Nanobody substitutions at a helical face of a Halobacteriales metal-binding protein

The surface that the nanobody covers on this metal-binding protein from Halobacteriales is mostly helical. It combines a nonpolar patch of leucine, isoleucine and tyrosine side chains with polar groups and a basic region formed by a lysine and an arginine. All structures and binding effects described here are predictions, and none has been measured.

The target sequence is: MTDRHELVEDLYHHLEATASLPVATRPSQYLGEAQAIVGDARGAPEPVVEKRVSQAALLLSHVDETGSEEADEHVERAREVVDEVLSEVR

The starting nanobody (VHH) sequence is: EVQLVESGGGLVQPGGSLTLSCAASGSTISSYFMAWYRQAPGKKRELVAGIFVNGIPMYMDSVKGRFTISRDNAKNSVYLQMNSLRAEDTAVYYCAAEDQEDPYTDYWGQGTLVTVSS

Here is the predicted structure of the unmutated complex.
Amino acid sequence: MTDRHELVEDLYHHLEATASLPVATRPSQYLGEAQAIVGDARGAPEPVVEKRVSQAALLLSHVDETGSEEADEHVERAREVVDEVLSEVR
Amino acid sequence: EVQLVESGGGLVQPGGSLTLSCAASGSTISSYFMAWYRQAPGKKRELVAGIFVNGIPMYMDSVKGRFTISRDNAKNSVYLQMNSLRAEDTAVYYCAAEDQEDPYTDYWGQGTLVTVSS
């Protein structure tokens, strides 16, 4: 099983990767905020991780197509990682 | 410390609208992530909408396009405009202030009841 700390790191890096890609303005705003929120969860206790990743999930739900196929792939991977992090919440 | 008081709840028919207000006192809300949660009987409390310090809003899927969250830092208040209301929106709605620098400290209002029924 992938460690939750590793999952949060994976999530952060997918979101970080979108920052250097040619994404549209509105998706960029949501992705930037998601990156910051997940950044605050890195190395944090479980309650903080749950809260921040849940907020990131809602931010990601506002992103459909970014205008960059590479960024779209990162967003889809980020959603998968979010689901895995939150599925371990009890 | 922040005190939050919700108002604007009530009984409304399906398809109707309500505006919820959340008035804050004790401290300014300008540095807080502000949110509306709701809890229906027998269900877990769920985040309905949030608004970040920089004004970016986010919504749960089932309310997108129907609900609008806004903040007015000058009035120290947060609002939730609820349109096209459905029976499943019936719940107690809570305002929350979440400190971005202290993730363990949240402030909550007492809640306002919204009932959507014929």

Residues are numbered sequentially along each chain, without an antibody numbering scheme. At the outset, the binder's CDR2 lies across target Q29, Y30, E33, I37, Q55, L58, L59 and H62, while CDR3 reaches target P45, V48, K51, R52 and Q55. The framework also takes part, with binder L47 against target L58 and binder K64 against target S61 and H62. Each candidate is made from, and compared with, the parent sequence, meaning the best design so far. Substitutions are carried forward only when a candidate ranks higher.

The first candidate, Y59N in CDR2, ranks lower than the parent sequence. Binder Y59 rests against target H62 and forms a backbone hydrogen bond with it, whereas the asparagine variant cannot be placed reliably on the target. A small amide may be a poor replacement for the packing surface of the ring.

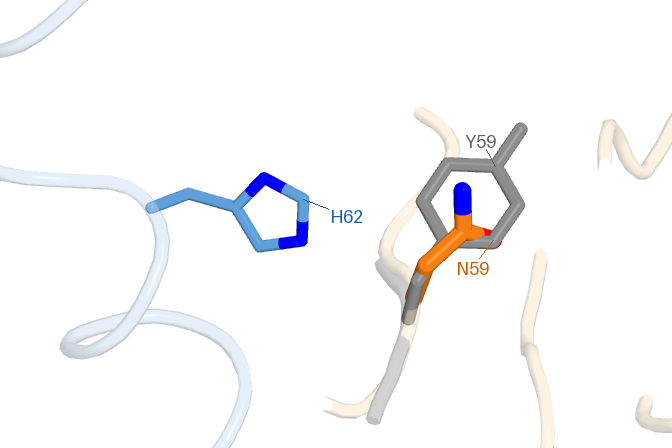
Y59N is shown near target H62, with the variant laid onto the parent's pose, the old side chain in gray, the new one in orange and the target residue in blue. Each close-up shows one of several predicted models, with close polar atoms joined by dashes; only those that persist from model to model count as bonds in the text.

P57I, also in CDR2, is expected to enhance affinity and enters the parent sequence. Both residues make a backbone hydrogen bond to target Y30, and the only other difference is that binder E98 loses its packing against target K51. The contacts therefore do not explain the gain, although removing proline's ring may let the backbone settle more comfortably.

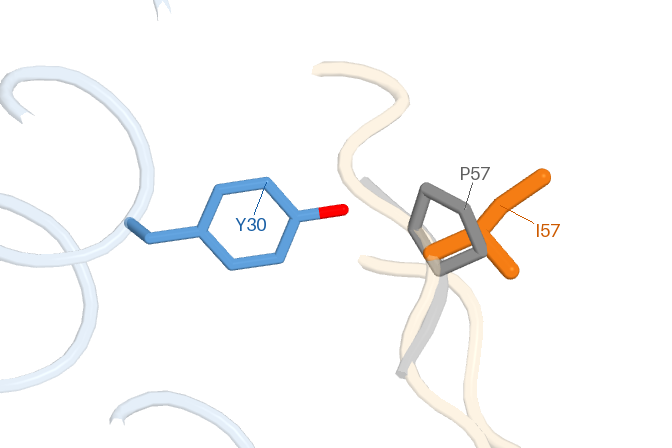
The P57I substitution is shown beside target Y30.

In CDR3, E98D leaves the ranking about where it was. The shorter acid keeps the salt bridge to target K51 and the hydrogen bond to target Q55, and adds packing against that lysine and a salt bridge to target R52. These additions bring no evident benefit, perhaps because exposed ion pairs must compete with water.

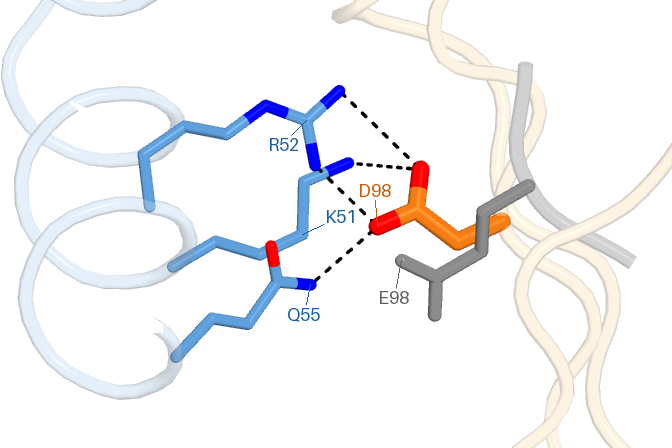
E98D is shown with target K51, R52 and Q55.

The pair M58F+Q100E, spanning CDR2 and CDR3, ranks about level with the parent sequence. Phenylalanine retains methionine's contacts with target Q55, L58 and L59 and extends to H62. Binder Q100 only grazes target I37, D40 and R52, and its replacement puts a negative charge near target E33. Added packing and repulsion could offset each other, but the pair cannot separate their effects.

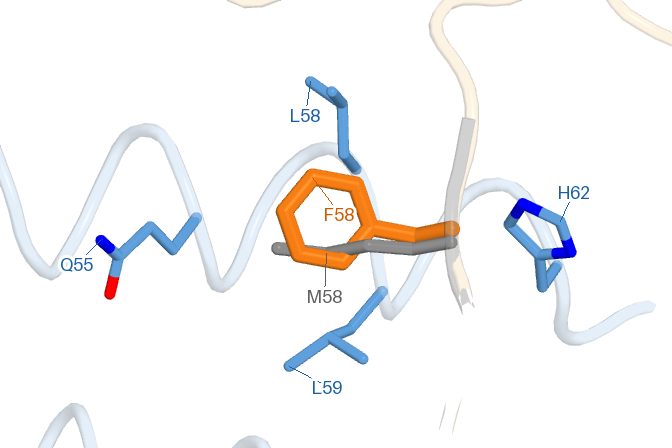
M58F is shown among target Q55, L58, L59 and H62.

Little change in affinity is predicted for D106E in CDR3. Either acid forms a salt bridge with target K51, which suggests that the flexible lysine accommodates both lengths.

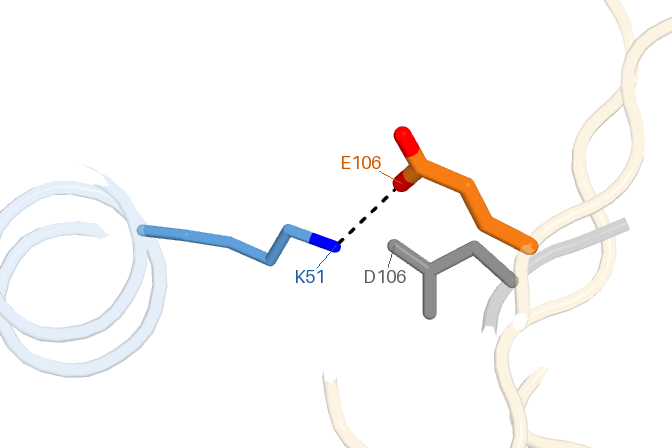
D106E is shown next to target K51.

Combining CDR1 and CDR2 substitutions, F33S+I56S ranks far lower. In the parent sequence, binder F33 just brushes target Q55, while binder I56 sits against target Q29, Y30 and E33. No dependable pose emerges with the serines. Loss of nonpolar surface is a plausible cause, though the damage cannot be assigned to either substitution alone.

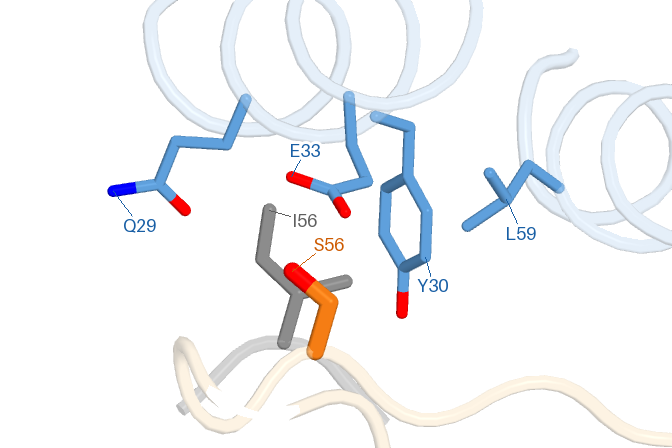
I56S is shown with target Q29, Y30, E33 and L59.

Q100F in CDR3 is expected to leave affinity essentially unchanged. The ring packs against target I37, R52 and Q55, where glutamine makes only glancing contact with the surface. There appears to be room for a large nonpolar group here, but filling it is not sufficient for a gain.

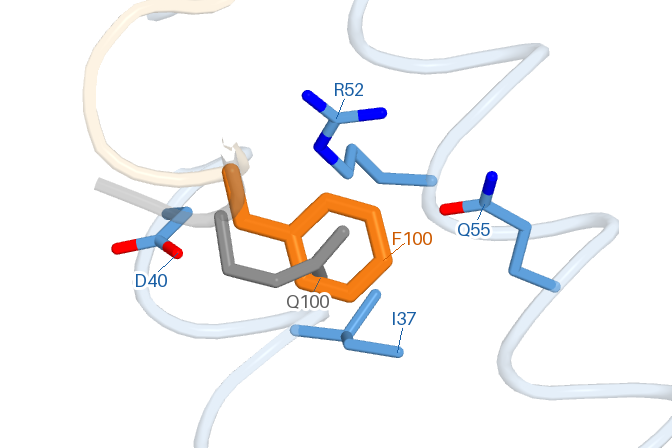
Q100F is shown with target I37, D40, R52 and Q55.

The candidate I57L+E98D also ranks alongside the parent sequence. Leucine preserves the backbone hydrogen bond to target Y30, and aspartate again pairs with target K51 and R52 while bonding to Q55. Since E98D is neutral alone, binder position 57 seems indifferent to where its side chain branches.

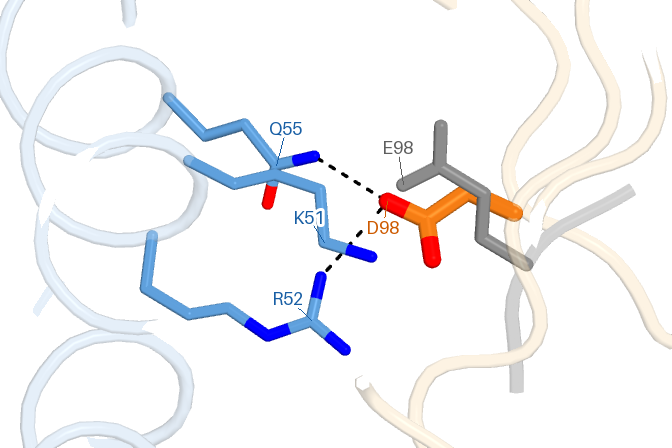
The E98D substitution of this pair is shown with target K51, R52 and Q55.

I56V+D106L is expected to reduce affinity. Valine trims a carbon from the side chain lying against target Q29, Y30 and E33, and leucine removes the charge that pairs with target K51. Either loss could matter, and the modelled complex is too uncertain to show what replaces those contacts.

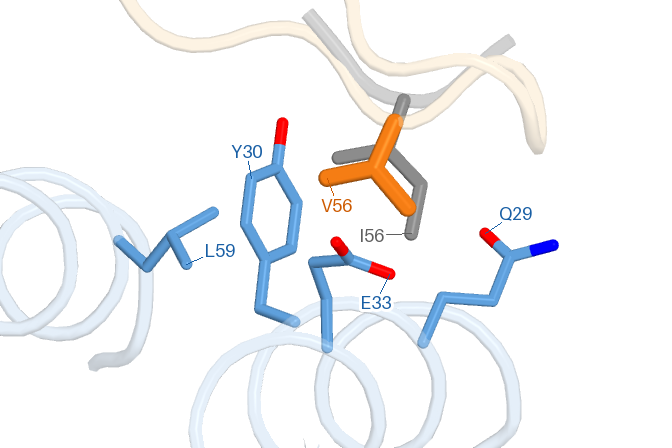
I56V is shown against target Q29, Y30, E33 and L59.

With Y59W in CDR2, the design ranks lower. Tryptophan keeps the backbone hydrogen bond to target H62 and packs against that residue, but binder K64 loses its hydrogen bonds to target S61 and its contact with H62. The larger ring seems to be accommodated at the expense of the neighboring framework interactions.

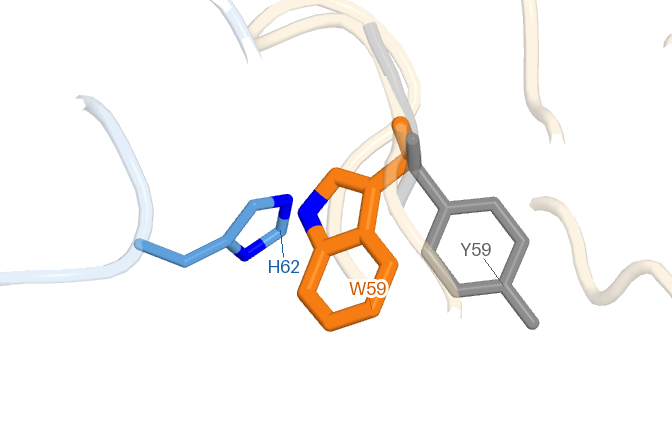
Y59W is shown beside target H62.

The CDR3 pair Q100M+D106E ranks higher, and both substitutions pass into the parent sequence. Methionine settles against target I37 and R52, which glutamine only skims, and glutamate maintains the salt bridge to target K51. Binder Y104 meanwhile loses contact with target P45. Because D106E alone is neutral, the gain probably depends on methionine, by itself or together with the longer acid. Its flexible chain may fit this spot better than the rigid ring of phenylalanine.

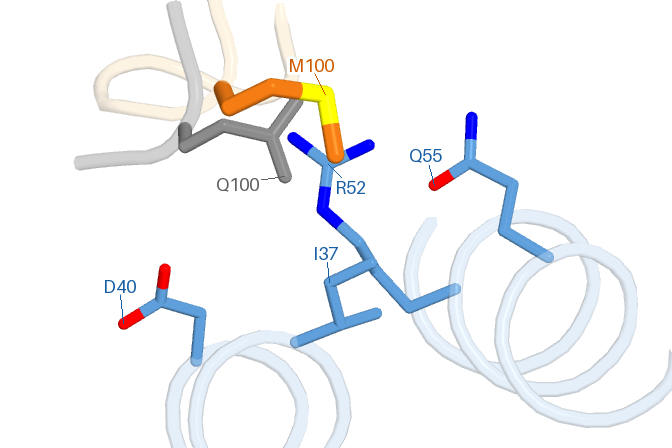
Q100M is shown with target I37, D40, R52 and Q55.

N54K in CDR2 makes no appreciable difference to the ranking. Asparagine is only marginally in contact with target E33 in this parent sequence, and so is lysine. The opposite charges are near each other, but no salt bridge appears.

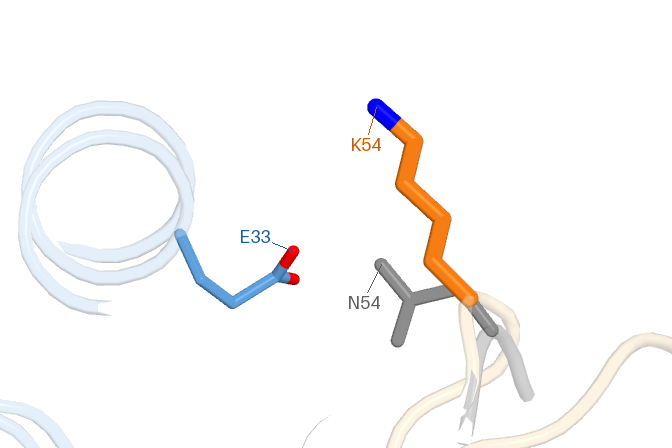
N54K is shown near target E33.

Predicted affinity holds steady with I29V in CDR1. Neither residue makes a persistent contact with the target, consistent with a conservative change outside the interface.

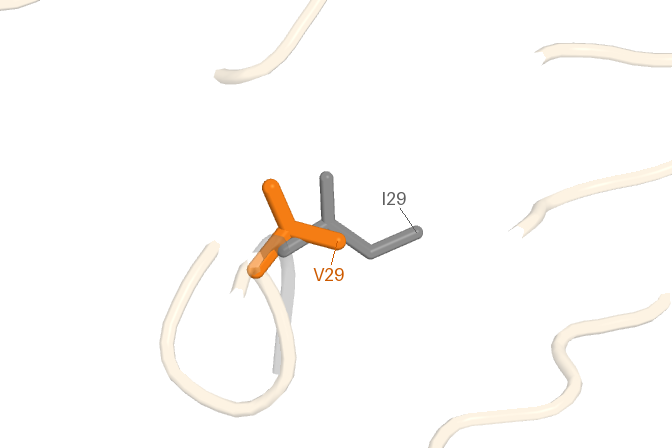
I29V is shown with no target residue close enough to be drawn.

The CDR3 substitution Y104M ranks about the same as the parent sequence. Tyrosine leans on target V48, whereas methionine scarcely reaches it, so this aromatic contact appears to contribute little.

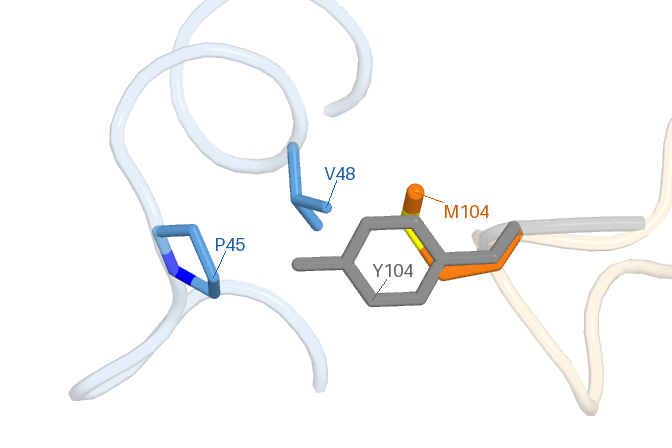
Y104M is shown with target P45 and V48.

I56R in CDR2 is expected to reduce affinity sharply. Isoleucine fits against target Q29, Y30 and E33, but the arginine variant has no trustworthy placement. Although arginine could in principle pair with target E33, the result suggests that this site prefers compact nonpolar packing to a long, charged chain.

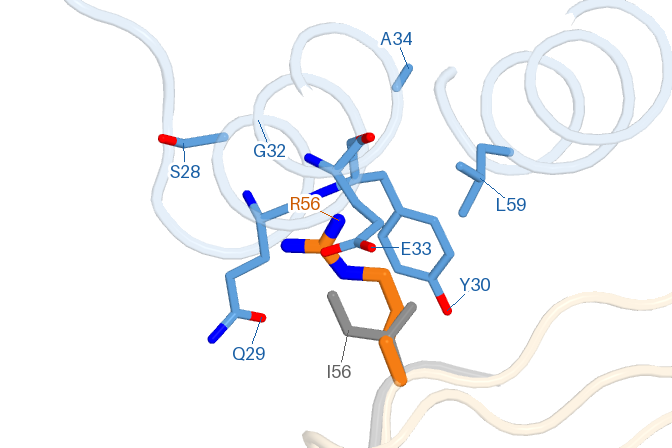
I56R, laid onto the parent's pose, is shown with target S28, Q29, Y30, G32, E33, A34 and L59.

At the adjacent position, I57W leaves the rank essentially unaltered. The backbone hydrogen bond to target Y30 persists, and the indole adds contacts with target R26 and H62. The similar results for isoleucine, leucine and tryptophan support the inference that replacing proline matters more than which of these side chains takes its place.

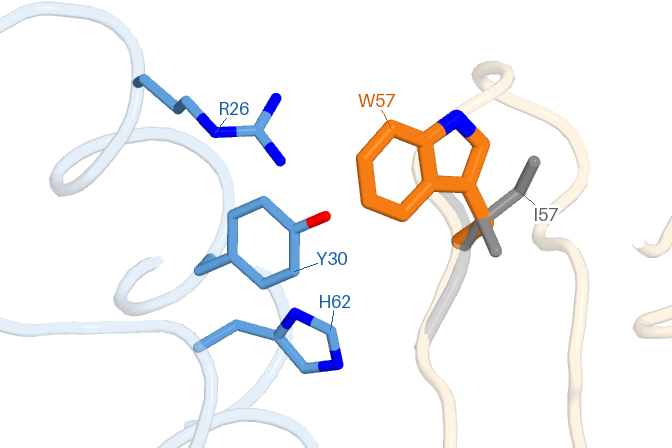
I57W is shown with target R26, Y30 and H62.

The I56Y candidate ranks far lower than the parent sequence. Isoleucine's packing against target Q29, Y30 and E33 gives way to a complex that cannot be modelled with confidence. Tyrosine offers ample nonpolar surface, so size and shape probably matter here as well as hydrophobicity.

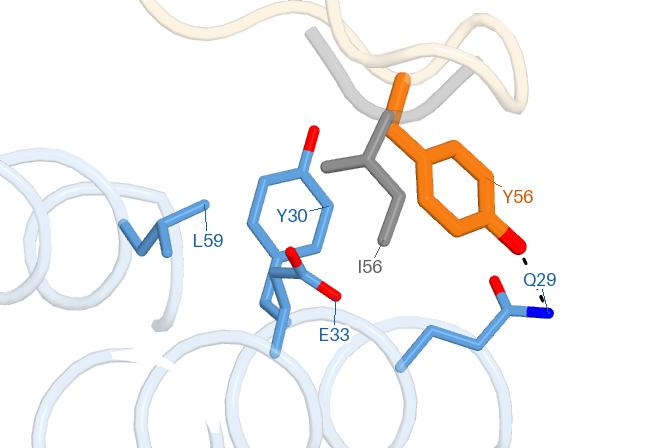
I56Y is shown with target Q29, Y30, E33 and L59.

A reduction in affinity is expected from Y59R in CDR2. Arginine retains the backbone hydrogen bond to target H62 but lacks tyrosine's packing against it. With asparagine and tryptophan also ranking lower, the position seems suited to a ring of moderate size.

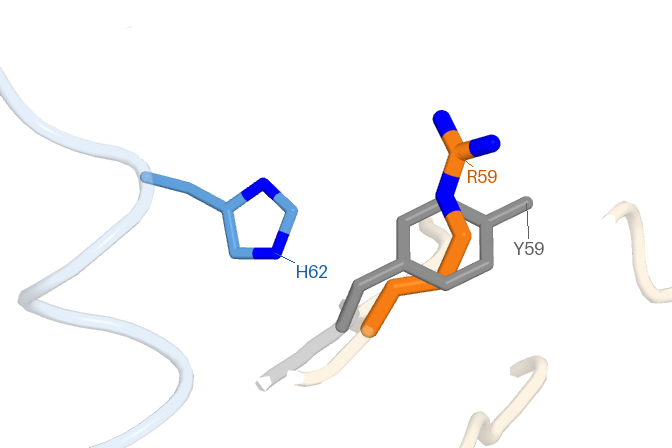
Y59R is shown next to target H62.

M58A in CDR2 ranks far higher and is carried into the parent sequence. Alanine still touches target L58 and L59 but gives up methionine's contact with target Q55, against which binder F33, L47 and F52 now pack. A reasonable inference is that the small side chain lets the surrounding binder surface close onto the helix. The bulky phenylalanine tried here, alongside Q100E, gives no comparable gain.

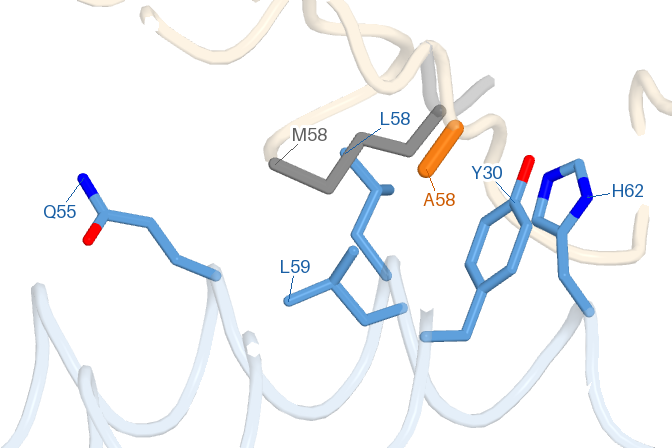
M58A is shown with target Y30, Q55, L58, L59 and H62.

The best design overall is P57I+M58A+Q100M+D106E, which ranks far higher than the starting nanobody and has a confidently predicted interface. Its sequence is: EVQLVESGGGLVQPGGSLTLSCAASGSTISSYFMAWYRQAPGKKRELVAGIFVNGIIAYMDSVKGRFTISRDNAKNSVYLQMNSLRAEDTAVYYCAAEDMEDPYTEYWGQGTLVTVSS

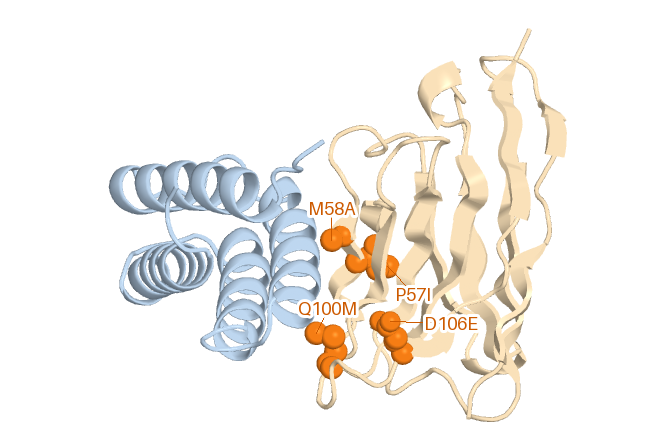
The whole final complex is shown with the target in pale blue, the binder in pale orange and the side chains that differ from the start as orange spheres.

The predictions favor a binder whose CDR2 fits closely against the target's helices. That means isoleucine at binder position 56 against target Q29, Y30 and E33, a residue such as isoleucine in place of proline at 57 with its backbone bonded to target Y30, alanine at 58 over target L58 and L59, and tyrosine at 59 beside target H62. Around these, binder F33, L47 and F52 gather on target Q55, and binder K64 engages target S61 and H62. In CDR3, the favored combination is methionine at 100, against target I37, R52 and Q55, with an acid at 106 paired with target K51.

The predictions disfavor large aromatic or basic residues at binder position 56, and smaller residues there also fare poorly, though these appear only in double substitutions. They likewise argue against replacing binder Y59 or keeping a bulky side chain at 58. The changes tried at binder positions 29, 54, 98 and 104 are tolerated without benefit. On this surface, added contacts often leave predicted affinity unchanged, and the largest predicted gain comes from making a side chain smaller.